Shaping a minibinder against a polymerase beta nucleotidyltransferase domain

A tyrosine sits on a loop of the target, a bacterial polymerase beta nucleotidyltransferase domain-containing protein. Beside it lie two arginines, with methionines on one side and acidic residues on the other. A 66-residue binder lays two helices across this surface. Nothing here is measured: every structure and effect is predicted.

Target sequence: MASIDDRERIEEIVKAFGKLIKEKIRVRHLYLYGSYAKGTHSPESDIDVAVVADNFSGDPIEDTMLLMKLRRKIDYRIEPHPFKTEEFNLSNPLAKEIITTGKEIY

Starting binder: DEDDDDDDEDEIIRRIFKQFFKIFEELVKKLRKAGGSAKEIFLFRIIFWKIIMRILRGVEQEREKQ

A model of the two together, with the target as the first chain:
Amino acid sequence: MASIDDRERIEEIVKAFGKLIKEKIRVRHLYLYGSYAKGTHSPESDIDVAVVADNFSGDPIEDTMLLMKLRRKIDYRIEPHPFKTEEFNLSNPLAKEIITTGKEIY
Amino acid sequence: DEDDDDDDEDEIIRRIFKQFFKIFEELVKKLRKAGGSAKEIFLFRIIFWKIIMRILRGVEQEREKQ
Repeated sequence: MASIDDRERIEEIVKAFGKLIKEKIRVRHLYLYGSYAKGTHSPESDIDVAVVADNFSGDPIEDTMLLMKLRRKIDYRIEPHPFKTEEFNLSNPLAKEIITTGKEIY
Repeated sequence: DEDDDDDDEDEIIRRIFKQFFKIFEELVKKLRKAGGSAKEIFLFRIIFWKIIMRILRGVEQEREKQ
């Protein structure tokens, strides 16, 4: 089926997104998570990407808008979620799910 | 009536974000007062975030058509 090709293609999309982000900020981790990581996706599914970095401003609106500007150049299906490095640990329920069920792209 | 497309889109997106965060904070307050658990608030945040991101993607895609 197309799902295996989709996974490899999605991973390349996420890698391209990561390269673009690294031009702006220091990324510590980049995770693919959600339905694409679990294999439950459909063609309509978001590409959920966690971006973990030290240099996010801490304003969720501004940090997310930065990532949205970069995703426009790659794929509009990317749904970025910024995390400051100190927030991305097993004490944070969302981060825990991402770490345990997602795939670290780098 | 000249557009600086990136600046106009950013302002529209920021305004939508701010309006949604205000609504989100109000709803979280009500959920917490109604005895909402940490898990329920967490799930609500995920759903609310998905909704706002889908709306903003629509704004971006509409802009791209122009």

Each mutant is compared with the parent, the best design so far. Changed residues always belong to the binder, and the residues they touch belong to the target.

1. Problem: R14 forms a salt bridge with E62, K50 with D46, D48 and E79, and E60 with R71 and R72. Will R14->Q, K50->V and E60->Y let the binder engage the target more strongly? Solution: No, far less strongly, by prediction. No reliable complex emerges, perhaps because all three changes remove charges that complement the target. The parent stays.

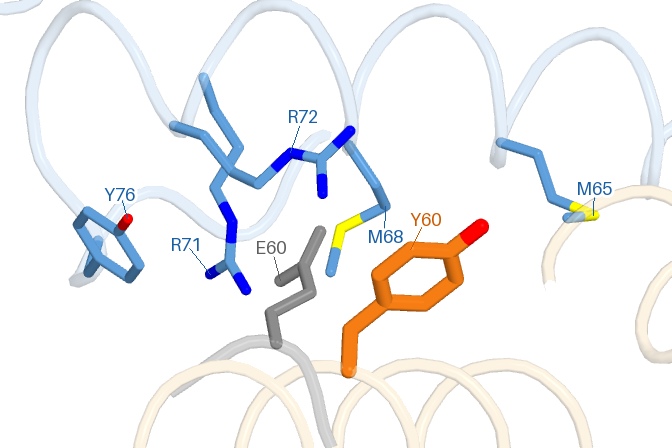
E60->Y near target M68, R71, R72 and Y76, with the old side chain gray, the new one orange and target residues blue. In every panel, a dashed line is a polar contact in that particular model; the text follows the consensus of the predictions, so the two can differ.

2. Problem: R14 pairs with E62 and leans on M65, K18 grazes I61, and E64 hydrogen-bonds to Y76. Is it true that R14->L, K18->N and E64->S would leave binding unaffected? Solution: No, predicted binding drops sharply, and the mutant is discarded. Its placement is uncertain, so contacts cannot explain the drop.

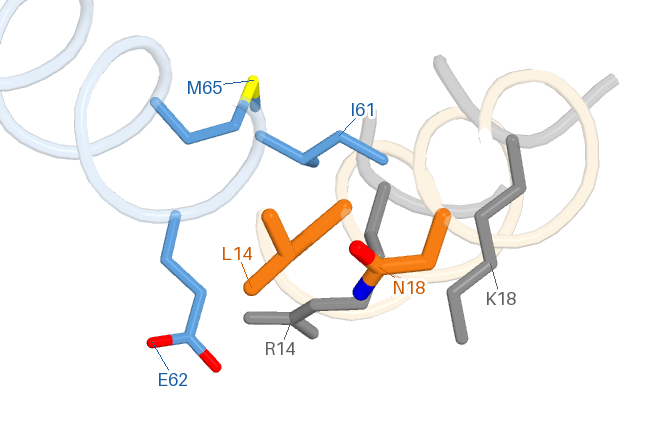
R14->L and K18->N near target I61, E62 and M65.

3. Problem: R14 pairs with E62, L56 rests against M68, and E60 pairs with R71 and R72. Would the mutant with R14->N, L56->T and E60->Q outcompete the parent? Solution: No, it is predicted to lose badly, with no dependable binding position. Threonine is smaller and more polar than leucine, and glutamine lacks glutamate's charge; either might contribute.

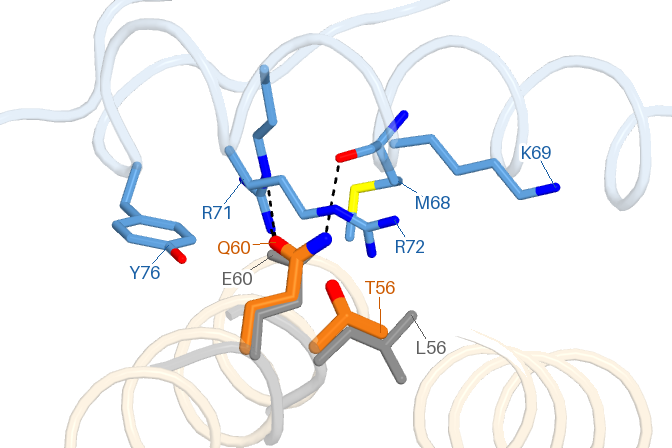
E60->Q and L56->T near target M68, R71 and R72.

4. Problem: D1 and R32 make no lasting contact, while E64 lies against Y76 and hydrogen-bonds to it. With D1->S, R32->K and E64->A, is binding tightened or loosened? Solution: Tightened, in the model, and this mutant becomes the parent. A64 only brushes Y76, and the other two remain out of contact. The hydrogen bond seems dispensable, but the gain is unexplained.

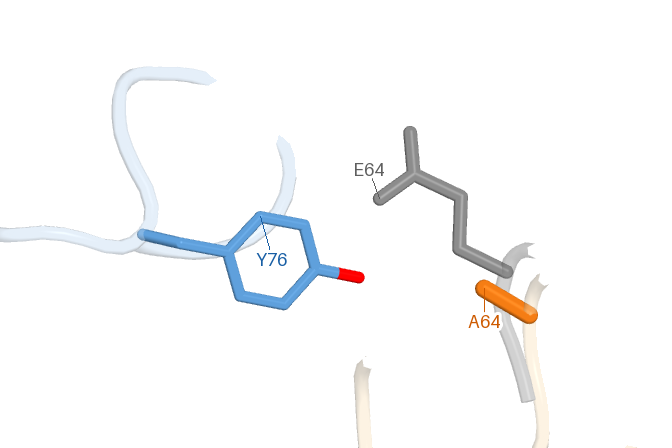
E64->A beside target Y76.

5. Problem: K50 pairs with D46, D48 and E79, R54 with D46, and E60 with R71 and R72. Will K50->E, R54->K and E60->D strengthen engagement? Solution: No, it is computed to be much weaker, so the parent stays. The binder shifts: E50 meets H81 and L94, K54 pairs with E79, and D60 keeps both arginines. Binder F17 loses T64 and M65. Bringing an acid to the target's acidic cluster plausibly forces the move.

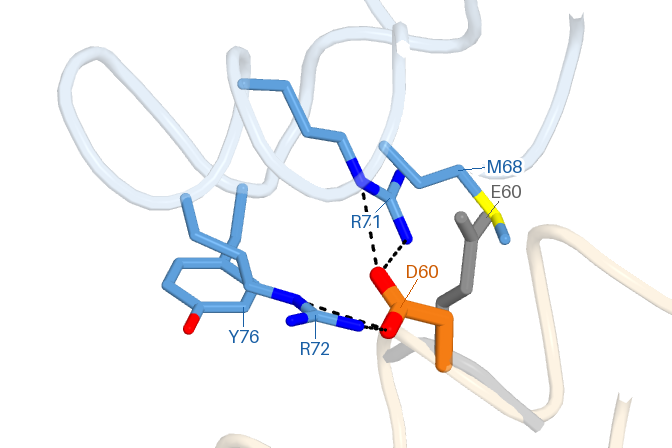
E60->D near target R71 and R72, with the parent overlaid on the mutant's pose.

6. Problem: F21 covers P60 and I61, Q61 lies against Y76, and A64 skims that ring. Would F21->Y, Q61->I and A64->L leave binding unaffected? Solution: No, predicted binding rises, and all three carry forward. Y21 keeps its partners, I61 meets Y76, and L64 rests along R72. Binder K65 also reaches Y76, though binder E9 loses its salt bridge to R72. Nonpolar cover for the ring and the arginine's stalk may help, but no change is tested alone.

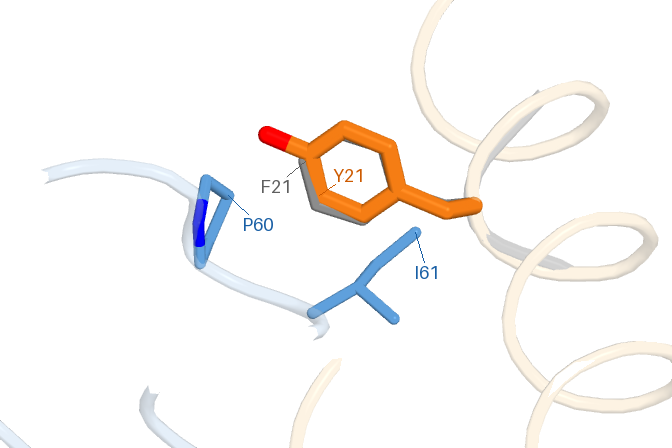
F21->Y beside target P60 and I61.

7. Problem: F42 sits against P93 and L94, R54 binds D46 and the backbone of E44, and I61 touches Y76. Would the mutant with F42->Q, R54->Q and I61->D outcompete the parent? Solution: No, it is expected to lose by a wide margin. Q42 retains only P93, while Q54 and D61 lose steady contact. New salt bridges from binder K18 to target D59 and E62 apparently cannot repay the lost packing and charge pairing.

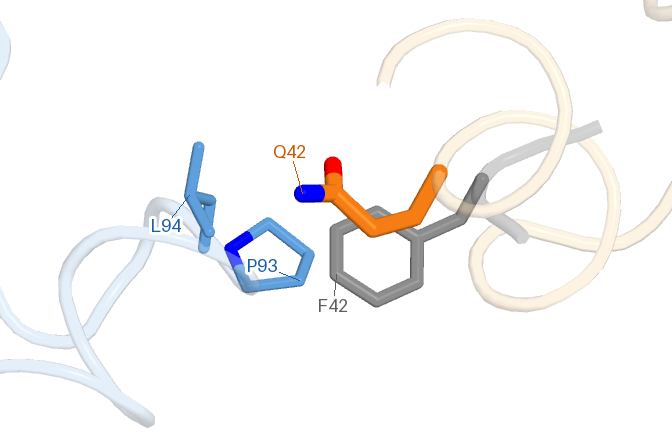
F42->Q beside target P93 and L94.

8. Problem: I23, E26 and I41 have no steady partners on the target. With I23->G, E26->R and I41->V, is binding tightened or loosened? Solution: Seemingly neither, in the prediction, and the parent stays. The replacements also miss the target, probably explaining the tie, although binder W49 picks up target H81.

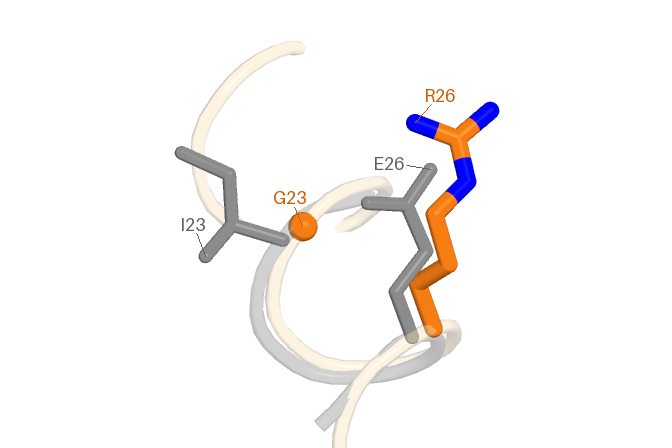
I23->G and E26->R, with no target residue near enough to draw.

9. Problem: F17 nestles among I61, T64 and M65, M53 touches T64 and E79, and R57 pairs with D46. Will F17->I, M53->F and R57->Y give stronger engagement? Solution: No, far weaker by prediction, with no convincing complex, so none is kept. Reshaping two central nonpolar side chains while removing a salt bridge may spoil the fit.

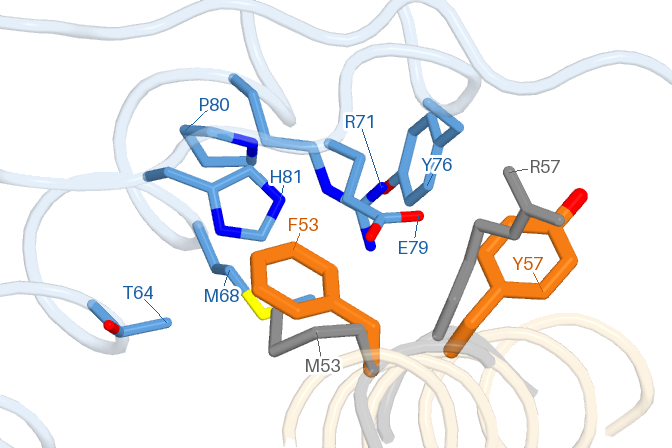
M53->F and R57->Y near target T64, M68, Y76 and E79.

10. Problem: R14 pairs with E62, K18 touches I61, and K65 touches Y76. Is it true that R14->L, K18->Q and K65->A would leave binding unaffected? Solution: Yes, essentially unaffected in the model, and the parent stays. L14 settles against M65, while Q18 and A65 keep the old partners. Nonpolar contact may offset the lost salt bridge, so R14->L alone is unlikely to explain mutant 2.

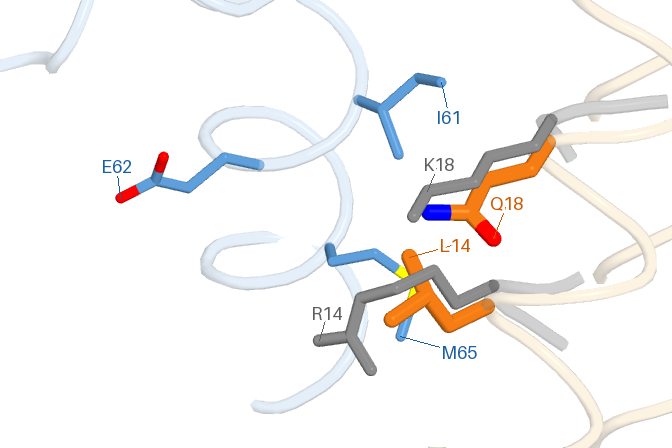
R14->L and K18->Q near target I61, E62 and M65.

11. Problem: F17 contacts I61, T64 and M65, L56 contacts M68, and E60 pairs with R71 and R72. Would the mutant with F17->R, L56->I and E60->F outcompete the parent? Solution: No, it is predicted to fall far behind and cannot be placed reliably. A charge on a greasy patch and a ring facing paired positive charges both look like mismatches.

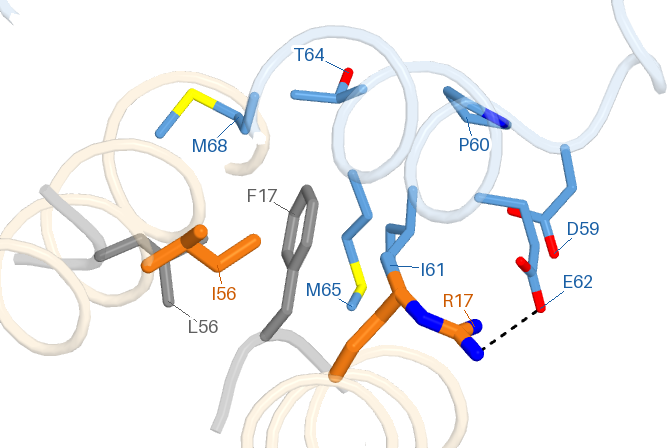
F17->R and L56->I near target I61, T64, M65 and M68.

12. Problem: D6 and R63 lack steady contacts, while D10 touches M65 and pairs with K69 and R72. With D6->E, D10->N and R63->L, is binding tightened or loosened? Solution: Tightened, as computed, giving a new parent. E6 forms a salt bridge with R72, N10 hydrogen-bonds to R72 and leans on K69, and L63 stays out of contact. Glutamate's extra reach may help, though credit cannot be divided.

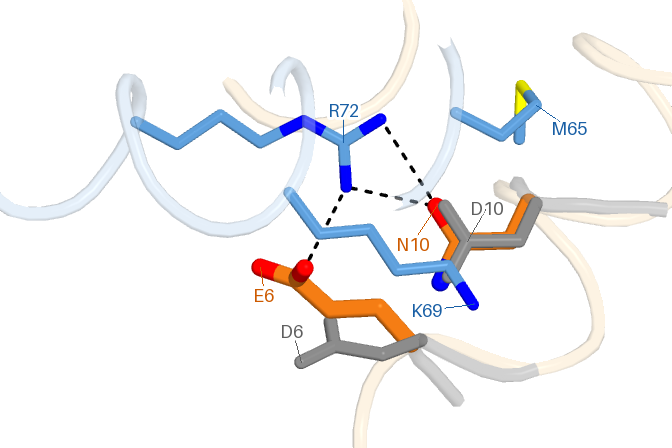
D10->N and D6->E near target M65, K69 and R72.

13. Problem: R14 pairs with E62 but lies near the positive K69, E26 has no partner, and I46 grazes L94. Will R14->L, E26->R and I46->Q strengthen engagement? Solution: No, predicted strength is about the same, so the parent stays. L14 touches M65, Q46 meets L94, and R26 remains free. Position 14 may be shedding an attraction and a repulsion together.

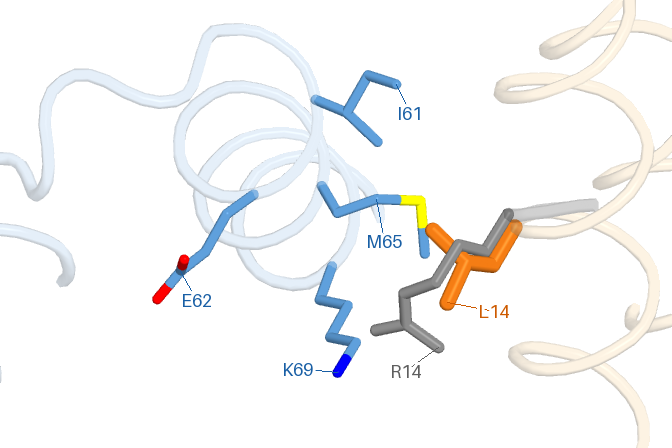
R14->L near target E62, M65 and K69.

14. Problem: R15, G36 in the connecting loop, and A38 early in the second helix have no steady target contacts. Would R15->A, G36->A and A38->P leave binding unaffected? Solution: Yes, by prediction, and none is adopted. The new residues stay off the interface, though binder I46 now meets target L94. Proline is often tolerated near a helix's start.

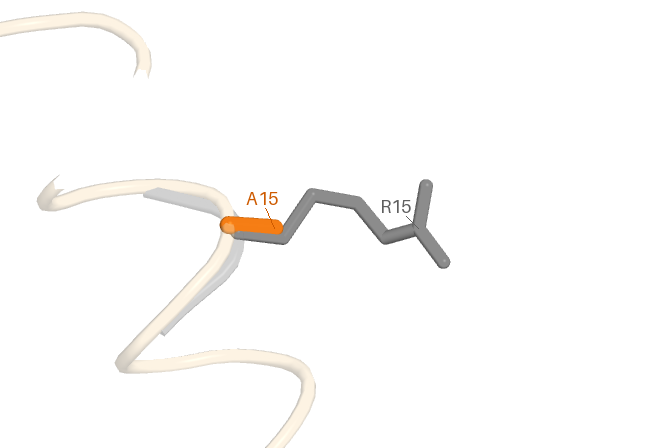
R15->A, with no target residue near enough to draw.

15. Problem: F17 lies against I61, T64 and M65, R57 pairs with D46 and touches Y76, and E60 pairs with R71 and R72. Would the mutant with F17->R, R57->E and E60->Q outcompete the parent? Solution: No, a heavy loss is predicted, with no trustworthy complex. Likely costs include a buried charge at 17, an acid facing target D46, and an uncharged position 60.

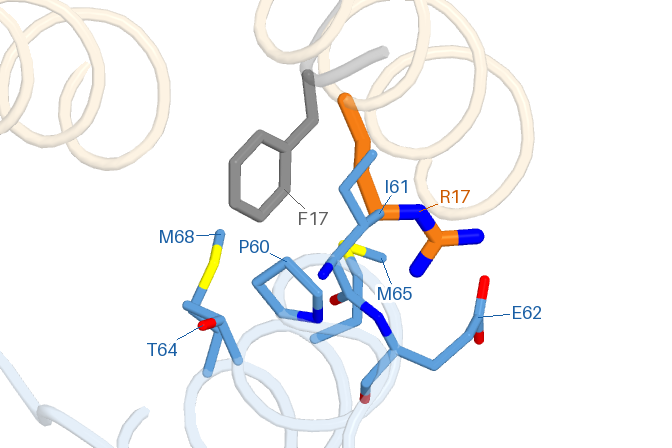
F17->R near target I61, T64 and M65, with the mutant overlaid on the parent's pose.

16. Problem: E6 pairs with R72, F42 covers P93 and L94, and E60 pairs with R71 and R72. With E6->Y, F42->Y and E60->Q, is binding tightened or loosened? Solution: Greatly loosened, in the model, so the parent stays. Y6 hydrogen-bonds to R72, Y42 keeps its packing and adds a hydrogen bond to E97, and Q60 hydrogen-bonds to R71 and the M68 backbone. Binder N10 loses K69 and R72. Neutral hydrogen bonds seem poor replacements for these salt bridges.

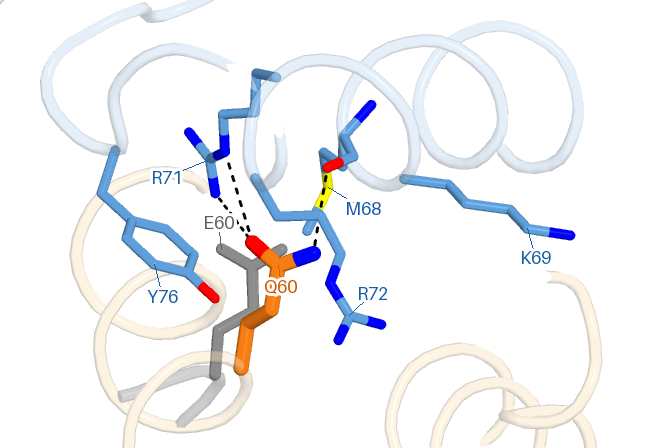
E60->Q near target M68, R71, R72 and Y76.

17. Problem: D3 has no partner, M53 touches T64 and E79, and R57 engages D46 and Y76. Will D3->Q, M53->Q and R57->A give stronger engagement? Solution: No, much weaker by prediction, and the mutant is set aside. No reliable placement emerges. As in mutant 9, positions 53 and 57 change together, suggesting that at least one matters.

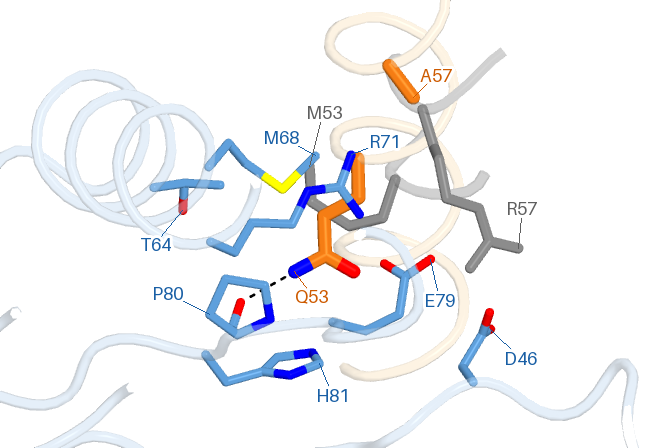
M53->Q and R57->A near target D46, T64, M68 and E79.

18. Problem: I13 rests on M65, Y21 on P60 and I61, and L64 on R72. Is it true that I13->G, Y21->K and L64->F would leave binding unaffected? Solution: No, predicted binding drops steeply, and the parent stays. G13, K21 and F64 merely graze M65, I61 and R72, respectively, and binder L56 loses target M68. Lost nonpolar contact is a likely cause, and glycine may also weaken the helix.

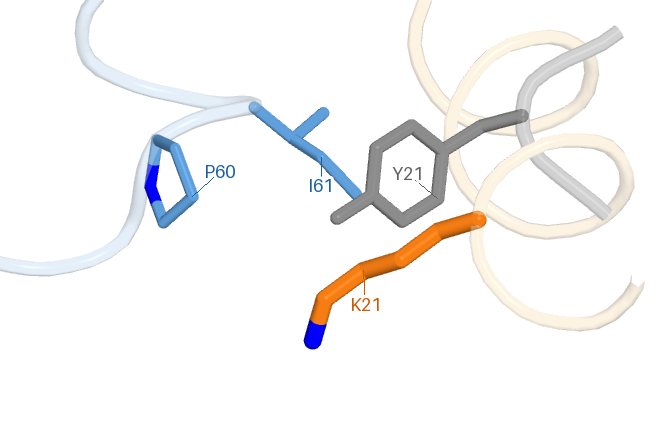
Y21->K beside target P60 and I61.

19. Problem: N10 touches K69 and hydrogen-bonds to R72, R14 engages E62 and M65, and I46 skims L94. Would the mutant with N10->D, R14->L and I46->Q outcompete the parent? Solution: Plausibly not; the prediction has them evenly matched, and the parent stays. D10 regains salt bridges to K69 and R72, L14 touches M65, and Q46 brushes L94 and E97. Together with mutant 13, this suggests that asparagine and aspartate serve about equally at 10.

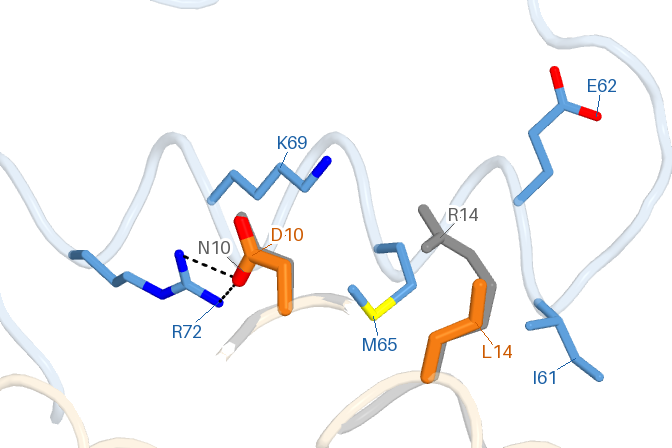
N10->D and R14->L near target E62, M65, K69 and R72.

The best design is mutant 12, which inherits from mutants 4 and 6. It has a confidently modelled interface and is predicted to bind far better than the start.

Final binder: SEDDDEDDENEIIRRIFKQFYKIFEELVKKLKKAGGSAKEIFLFRIIFWKIIMRILRGVEIELLKQ

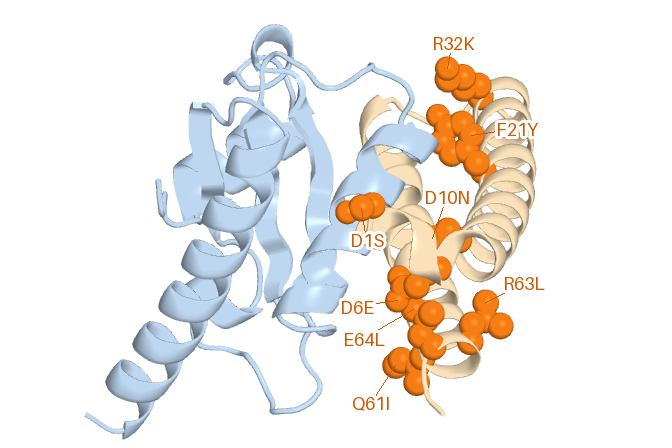
The final complex, with the target pale blue, the binder pale orange, and side chains that differ from the start as orange spheres.

What does this target want? Since changes come in groups, the answer is an inference. The predictions favor nonpolar binder side chains along the target's helix from P60 to M68: I13, F17, an aromatic ring at 21, M53 and L56. They also favor binder F42 against target P93 and L94, and binder I61 and L64 against target Y76 and R72.

Around that core, they favor matched charges: binder K50, R54 and R57 facing the acidic cluster of target D46, D48 and E79, and binder E60 and E6 facing the target's arginines. Every mutant that replaces E60 fares much worse in the predictions, though always alongside other changes. Binder position 10 accepts asparagine or aspartate, and 14 can accept leucine. The predictions argue against a charge at 17, acids facing the acidic cluster, stripping away nonpolar contacts, and trading the salt bridges to R71 and R72 for neutral hydrogen bonds.